Student: The target is a TIR domain-containing protein from Burkholderiales, and the binder is a 63-residue minibinder. Here are the starting sequences. How does the binder sit?

Target: MTRAFYSFHFDNDVARAGQVRNMGVVDGDQVVDDNSWEKVKRAGDHAIQTWIDDQMARCDVVIVLVGSQTASRKWINYEICRAWDTYKPVFGIRIHGLKNFQGLTSQMGENPFDKLTVGNAPMSNYVPLRMPNGLDSKGIYADIERNIQNWIRSAPARSRG
Starting binder: NLFDDLDLSPETERFFRQAIQIGKENGMSAKTIYNMFIFAYGPRGELTEKQKKRIYEIAKELL

The two are predicted to dock like this:
């Protein structure tokens, strides 16, 4: 069983994130109910960093769920860089095609890996952002569900020197 | 009606109804619908334990 750290824009994308997060639940007795990364944001930057570092250390992969405004978020950028710098596998999934709790899809946003660097190159040269195939939100959901284990297995990590 | 004892704002009830619809469309279990909705609203402190229990019961009933 793979435990994933999900990095996403809470206010915009929490419903979409919830859909993807629950795909990782193994049928039977295990439920991924740890959604506490929003709980600590009121405690200041050091508490937030400590919580992120602790939660991420317990995970096998970091999955960045990219909506319309994900690339501009300070803590998402911290999470991506922390994953890479600690040799944690990391990749992204575009989720703008999933419905929120208003029944709405969103617009495709910028690629957050384009705005971060590895040496002198964009991180997007090394970290993929997956685009699900589908004609509507149901098709998008099904495509993510069908592919997510393969995407996890393919997720790159920084090379050890 | 089934939602009468839920004691949610009209807006939050509408969001819960949409969460159920997403679950039906995508073949989710009641537990998955519950977890998806609680993931969005539990950390905000908006839901009492009574409301959480009712949310799970309603998800089970409608599937």
């Amino acid at each position: 069983m793979t435990r994933a750290f999900y990095s996403f824009h809470f206010d915009n994308d929490v419903a979409r994130a919830g859909q993807v997060r629950n795909m990782g639940v193994v049928d039977g007795d295990q439920v991924v109910d740890d959604n506490s990364w929003e709980k600590v944001k009121r405690a200041g930057d050091h508490a937030i960093q400590t919580w992120i570092d602790d939660q991420m250390a317990r995970c096998d992969v970091v999955i960045v769920l990219v909506g319309s405004q994900t690339a501009s978020r300070k803590w998402i950028n911290y999470e991506i860089c922390r994953a890479w710098d600690t040799y944690k596998p990391v990749f992204g999934i575009r989720i703008h095609g999933l419905k929120n709790f208003q029944g709405l899809t969103s617009q495709m946003g910028e690629n957050p890996f384009d705005k971060l660097t590895v040496g002198n190159a964009p991180m997007s040269n090394y970290v993929p952002l997956r685009m699900p195939n589908g004609l509507d939100s149901k098709g998008i959901y099904a495509d993510i569900e069908r592919n997510i284990q393969n995407w996890i297995r393919s997720a790159p990590a920084r090379s050890r020197g | 009606n089934l939602f009468d004892d839920l004691d949610l704002s009209p807006e939050t009830e509408r969001f819960f109804r949409q969460a159920i619809q997403i679950g039906k469309e995508n073949g989710m279990s009641a537990k998955t619908i519950y977890n998806m909705f609680i993931f969005a609203y539990g950390p905000r402190g908006e839901l009492t334990e009574k409301q959480k229990k009712r949310i799970y019961e309603i998800a089970k009933e409608l599937l």

Tutor: Its second and third helices, with the loop between them, lie across the target. Helix 2 gathers around the target's Phe101: the binder's Phe15, Gln18, Ala19 and Ile22 all touch it, while the binder's Glu25 forms a salt bridge with the target's Lys99. In the loop, the binder's Met28 meets the target's Gln19 and Tyr141. On helix 3, the binder's Met36 and Ala40 also reach Phe101, and its Phe39 lies against the target's Phe8, Val14, Ala17, Gly18 and Arg21. Everything here, structures and rankings alike, is computed; no experiment has tested it.

Student: The first step pairs p.Phe15Gln on helix 2 with p.Ile38Val on helix 3. What happens?

Tutor: The design is predicted to bind better, so both edits carry forward into the parent. Phe15 touches the target's Phe101 and Gln102; Gln15 keeps only Phe101. Residue 38 has no lasting target contact before or after. The contacts don't explain the gain, and the two edits can't be separated.

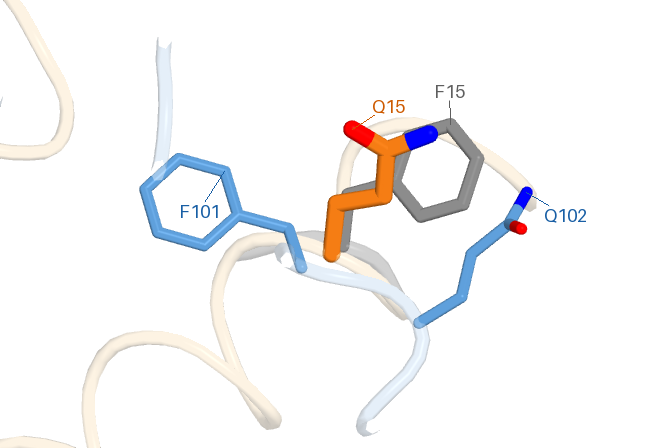
Close-up of p.Phe15Gln, with the old side chain gray, the new one orange, and the target's Phe101 and Gln102 blue. Throughout, dashed lines are the polar contacts of just the one model drawn; the text goes by what most predictions agree on, which may be fewer bonds.

Student: Next come p.Lys31Arg and p.Phe39Met, both on helix 3. How does that step rank?

Tutor: Predicted affinity is essentially unchanged, and the parent stays as it is. Met39 keeps all of Phe39's contacts and adds the target's Trp37, probably because it is also large and greasy. Arg31 gains the target's Val25 and Val26, plus a backbone hydrogen bond to Asp27, where Lys31 had no steady contact. Against that, the binder's Arg44 loses the target's Phe10.

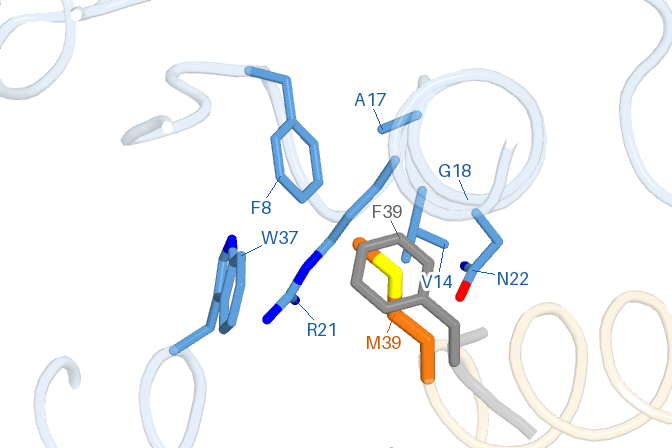
Close-up of p.Phe39Met beside the target's Phe8, Val14, Gly18, Arg21 and Trp37.

Student: What about p.Gln15Leu on helix 2 with p.Pro43Arg on helix 3?

Tutor: This step ranks far worse, and neither edit is kept. Leu15 still touches the target's Phe101, as Gln15 does. Arg43 keeps Pro43's contact with the target's Phe10 and adds Val32 and a backbone hydrogen bond to Asp34. Elsewhere, though, the binder's Met36 and Phe37 both let go of Phe101, and Arg44 leaves Phe10. Losing that greasy contact may be what hurts, but the pair doesn't show which edit is responsible.

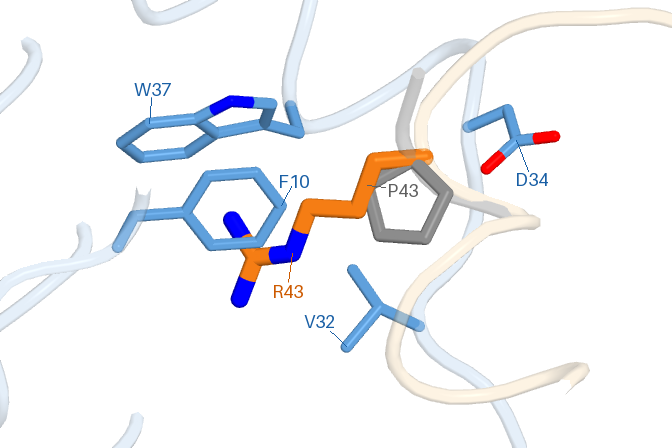
Close-up of p.Pro43Arg with the target's Phe10, Val32, Asp34 and Trp37.

Student: Then p.Ile22Glu on helix 2 and p.Phe39Leu on helix 3?

Tutor: Predicted affinity falls sharply, so the parent stands. Ile22 touches the target's Gln19, Lys99 and Phe101; Glu22 keeps only Lys99. Leu39 retains Phe8, Val14 and Arg21 but loses Ala17 and Gly18. A likely factor is that a charged side chain is a poor replacement for a greasy one beside Phe101, though the smaller Leu39 may contribute too.

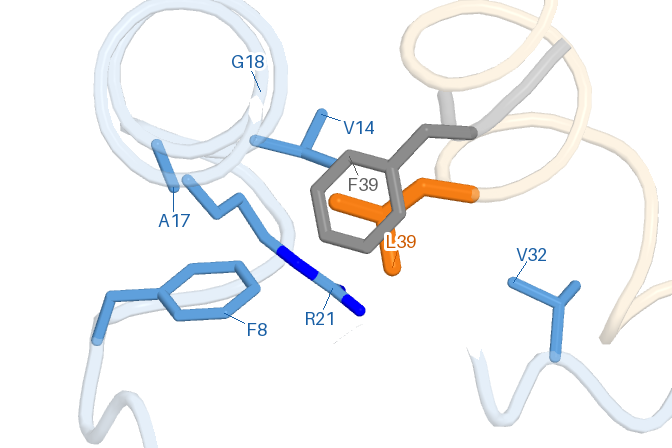
Close-up of p.Phe39Leu with the target's Phe8, Val14, Ala17, Gly18 and Arg21.

Student: And p.Ile22Lys with p.Glu25Lys, both on helix 2?

Tutor: There is a large predicted loss, and both edits are dropped. In the parent, Ile22 makes the contacts just described and Glu25 pairs with the target's Lys99. The variant's placement is too uncertain to read new contacts from. A plausible reason is charge: two new lysines arrive near Lys99, and the acid that balanced it is gone.

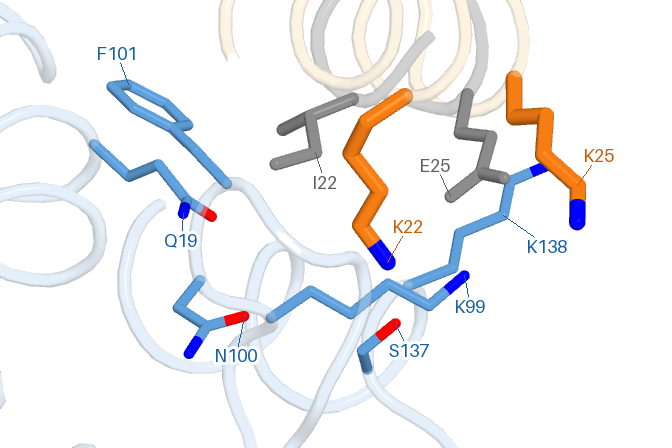
Close-up of p.Ile22Lys and p.Glu25Lys, the variant laid onto the earlier design's pose, near the target's Gln19, Lys99 and Phe101.

Student: Now p.Asp5Ser on helix 1 and p.Thr32Ala at the start of helix 3. How do they do?

Tutor: The design ranks better, and both edits join Gln15 and Val38 in the parent. Thr32 touches the target's Asn22; Ala32 touches Val25 instead, a greasy match that may help. Nearby, the binder's Asn26 gains a hydrogen bond to the target's Gln19, Ser29 gains one to the backbone of Val25, and Lys31 now reaches Val25. Phe39 gives up Ala17 and Gly18. Residue 5 has no steady target contact either way, so its share is unknown.

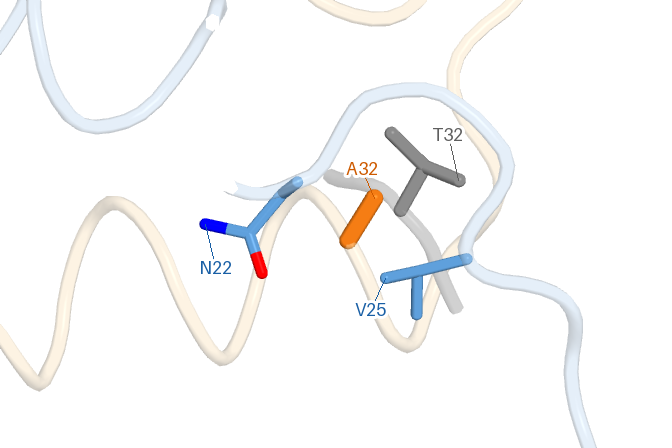
Close-up of p.Thr32Ala with the target's Asn22 and Val25.

Student: What do p.Ser29Thr in the loop and p.Lys31Arg on helix 3 do to that parent?

Tutor: Predicted affinity barely moves, and the parent is retained. Thr29 keeps the hydrogen bond to the backbone of the target's Val25 but loses contact with Val26. Arg31 keeps Val25 and the backbone hydrogen bond to Asp27, swapping Val31 for Val26 and the side of Asp27. Lysine and arginine share a positive charge and a long chain, which probably makes them interchangeable here.

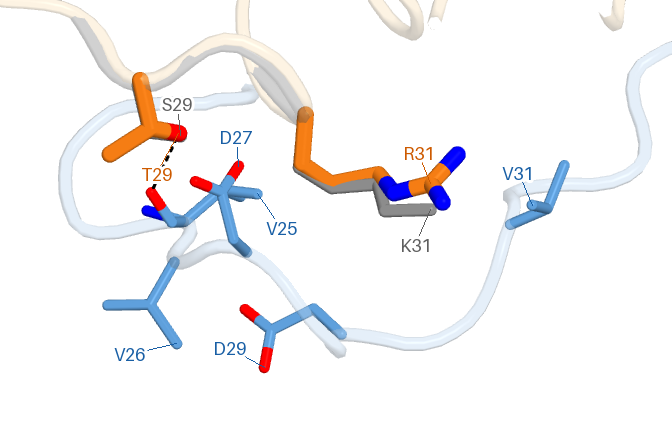
Close-up of p.Ser29Thr and p.Lys31Arg with the target's Val25, Val26, Asp27 and Val31.

Student: Suppose p.Ser29Thr is paired with p.Tyr41Phe on helix 3 instead?

Tutor: Again the ranking is about level, and neither edit carries forward. Thr29 behaves as in the previous step. Tyr41 and Phe41 both rest on the target's Phe101, which suggests that the aromatic ring matters more than the hydroxyl.

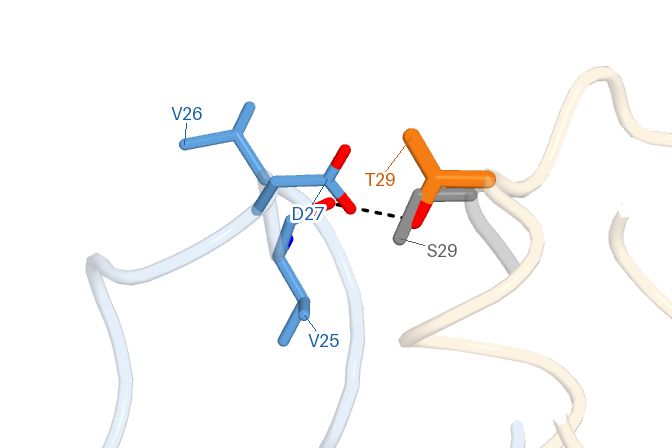
Close-up of p.Ser29Thr with the target's Val25, Val26 and Asp27.

Student: How about p.Ala32Glu and p.Pro43His, both on helix 3?

Tutor: The design is predicted to bind worse, so the parent remains. Glu32 leaves the target's Val25 for Asn22, where it also makes a backbone hydrogen bond. Pro43 has only a marginal contact with the target's Glu38, while His43 gains Phe10, Trp37 and hydrogen bonds to Trp37 and, through its backbone, Asp34. Yet the binder's Asn26 and Met28 lose Gln19, and Ser29 loses its bond to Val25. The new contacts at 43 apparently don't repay those losses around the loop.

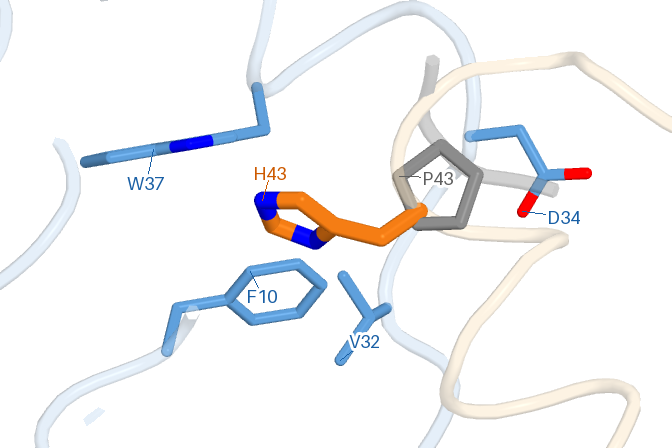
Close-up of p.Pro43His with the target's Phe10, Val32, Asp34 and Trp37.

Student: Then p.Ala30Lys and p.Phe39Trp, also on helix 3?

Tutor: Predicted affinity is much lower, and both edits are set aside. Lys30 keeps Ala30's backbone hydrogen bond to the target's Asp27 and adds side-chain contact. Trp39 regains Ala17 and Gly18 but loses Phe10. The binder's Glu49 also ends up near the target's Asp33, a like-charge pairing that may cost something. These contacts don't account for so large a drop.

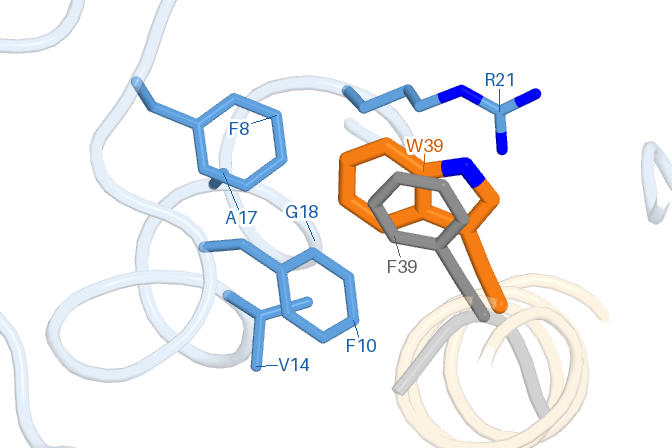
Close-up of p.Phe39Trp with the target's Phe8, Phe10, Val14, Ala17, Gly18 and Arg21.

Student: What about p.Glu25Tyr on helix 2 with p.Pro43Ala on helix 3?

Tutor: This step ranks worse, leaving the parent unchanged. Glu25 gives up its salt bridge with the target's Lys99; Tyr25 instead hydrogen-bonds to Asp136 and touches Ser137 and Lys138. Ala43 touches the target's Asn35. The lost charge pairing is a reasonable suspect, but the edit at 43 may also matter.

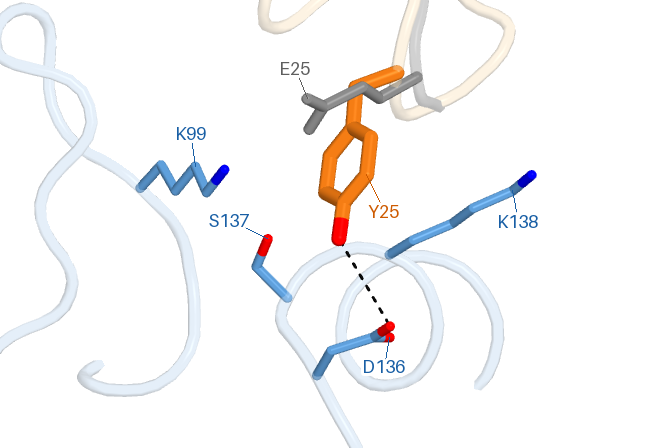
Close-up of p.Glu25Tyr with the target's Lys99, Asp136, Ser137 and Lys138.

Student: And p.Ile22Val on helix 2 with p.Ala32Ser on helix 3?

Tutor: There is a plain predicted loss, and neither edit is kept. The shorter Val22 holds the target's Gln19 but loses Lys99. Ser32 gives up Val25 for a marginal contact with Asn22. The binder's Ser29 and Lys31 also lose Val25. Less greasy contact at both positions may explain the result.

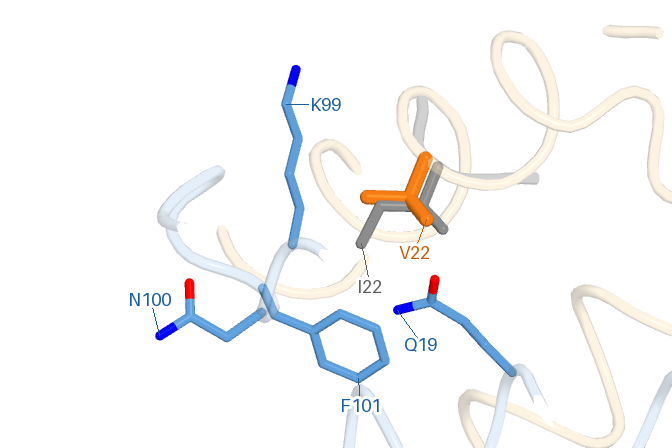
Close-up of p.Ile22Val with the target's Gln19, Lys99 and Phe101.

Student: Next, p.Met28Tyr in the loop and p.Lys31Asn on helix 3?

Tutor: The design ranks far worse, and the parent holds. Met28 touches the target's Gln19 and Tyr141, while Lys31 reaches Val25 and Val31 and bonds to Asp27 through its backbone. The variant has no reliable placement, so its contacts can't explain the drop or divide the blame.

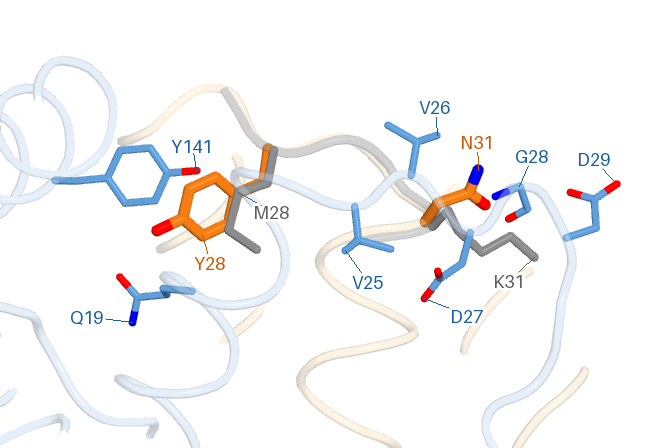
Close-up of p.Met28Tyr and p.Lys31Asn with the target's Gln19, Val25, Asp27 and Tyr141.

Student: Does p.Lys31Gly with p.Met36Tyr, both on helix 3, change the picture?

Tutor: It brings a steep predicted fall, so both edits are discarded. Tyr36 keeps Met36's contacts with the target's Gly18, Gln19 and Phe101, and adds Ala15 and a hydrogen bond to Gln19. Gly31, with no side chain to offer, loses every steady contact Lys31 had. The binder's Asn26 and Met28 also lose Gln19. The missing side chain at 31 is a likely contributor.

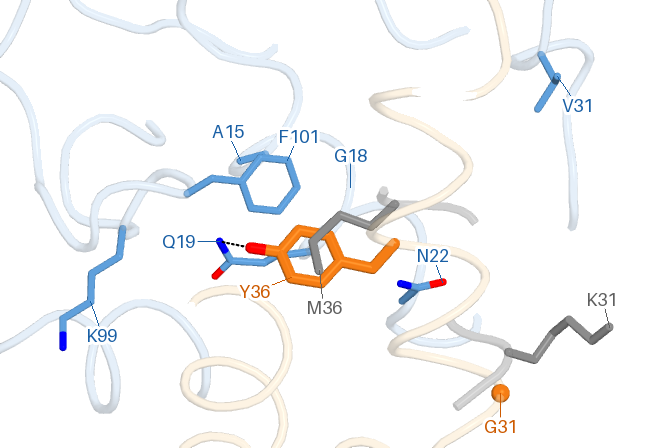
Close-up of p.Lys31Gly and p.Met36Tyr with the target's Ala15, Gly18, Gln19, Val31 and Phe101.

Student: What of p.Ala19Arg on helix 2 and p.Ala32Phe on helix 3?

Tutor: Predicted affinity drops heavily, and the parent is untouched. Ala19 rests on the target's Phe101 and Ala32 on Val25. Both replacements are much bulkier, which may be hard to fit, but the variant's position is too uncertain to confirm that.

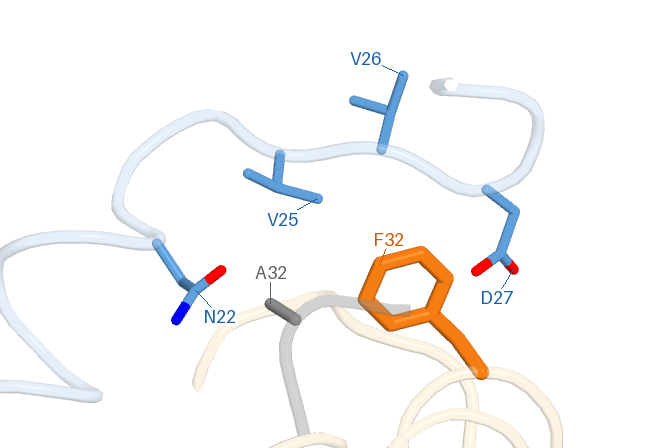
Close-up of p.Ala32Phe, the variant laid onto the earlier design's pose, with the target's Asn22, Val25, Val26 and Asp27.

Student: And p.Gln18Arg on helix 2 with p.Met28Tyr in the loop?

Tutor: The design is predicted to bind far worse, so neither edit is adopted. Gln18 touches the target's Phe101, Gln102 and Gly103, and Met28 touches Gln19 and Tyr141. No trustworthy placement emerges for the variant, so the contacts leave the cause open.

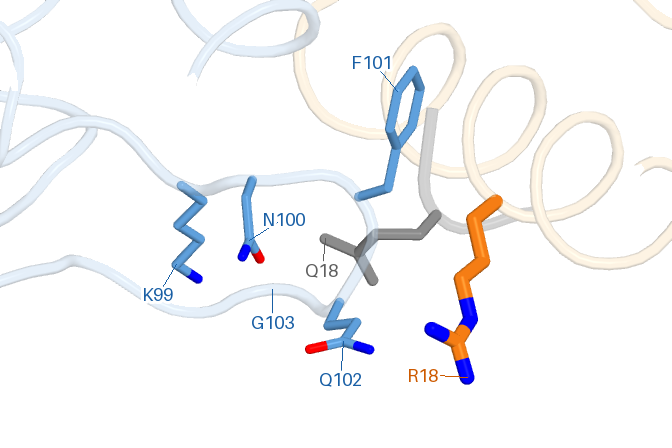
Close-up of p.Gln18Arg with the target's Lys99, Phe101, Gln102 and Gly103.

Student: So which design is the overall best?

Tutor: It is the parent formed by p.Asp5Ser, p.Phe15Gln, p.Thr32Ala and p.Ile38Val together, and it ranks far better than the starting design.

Final binder: NLFDSLDLSPETERQFRQAIQIGKENGMSAKAIYNMFVFAYGPRGELTEKQKKRIYEIAKELL

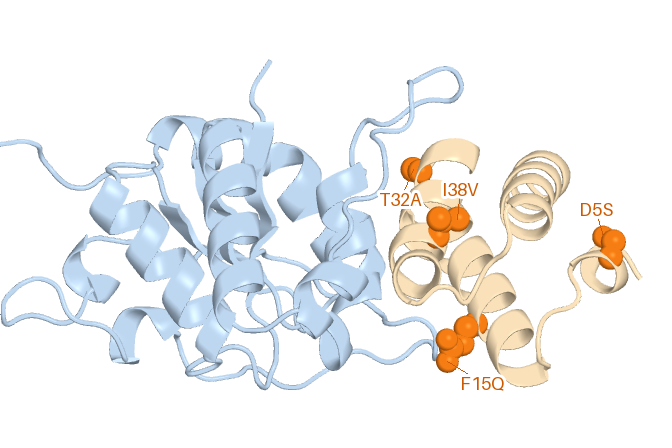
The whole final complex, with the target pale blue, the binder pale orange, and the side chains that differ from the start as orange spheres.

Student: What does this target want from a binder?

Tutor: The predictions favor a greasy patch around the target's Phe101, framed by matched charge and a snug loop. At binder position 22, keep isoleucine: valine, glutamate and lysine all appear in losing pairs. At 25, keep an acid facing Lys99; lysine and tyrosine both come with losses. At 39, phenylalanine or methionine suits the pocket near Phe8 and Val14, whereas leucine and tryptophan sit in pairs that fall far behind.

Around Val25, position 32 favors small, nonpolar alanine over serine, glutamate or phenylalanine. Position 31 accepts lysine or arginine, but glycine and asparagine accompany large losses. Serine or threonine works at 29, and tyrosine or phenylalanine at 41.

Be wary of arginine at 18 or 19, tyrosine at 28 or 36, and replacements for proline at 43. Those warnings are tentative, since every edit comes with a partner. Nor do added contacts guarantee a gain: histidine at 43 and tyrosine at 36 both make new ones in designs that rank lower.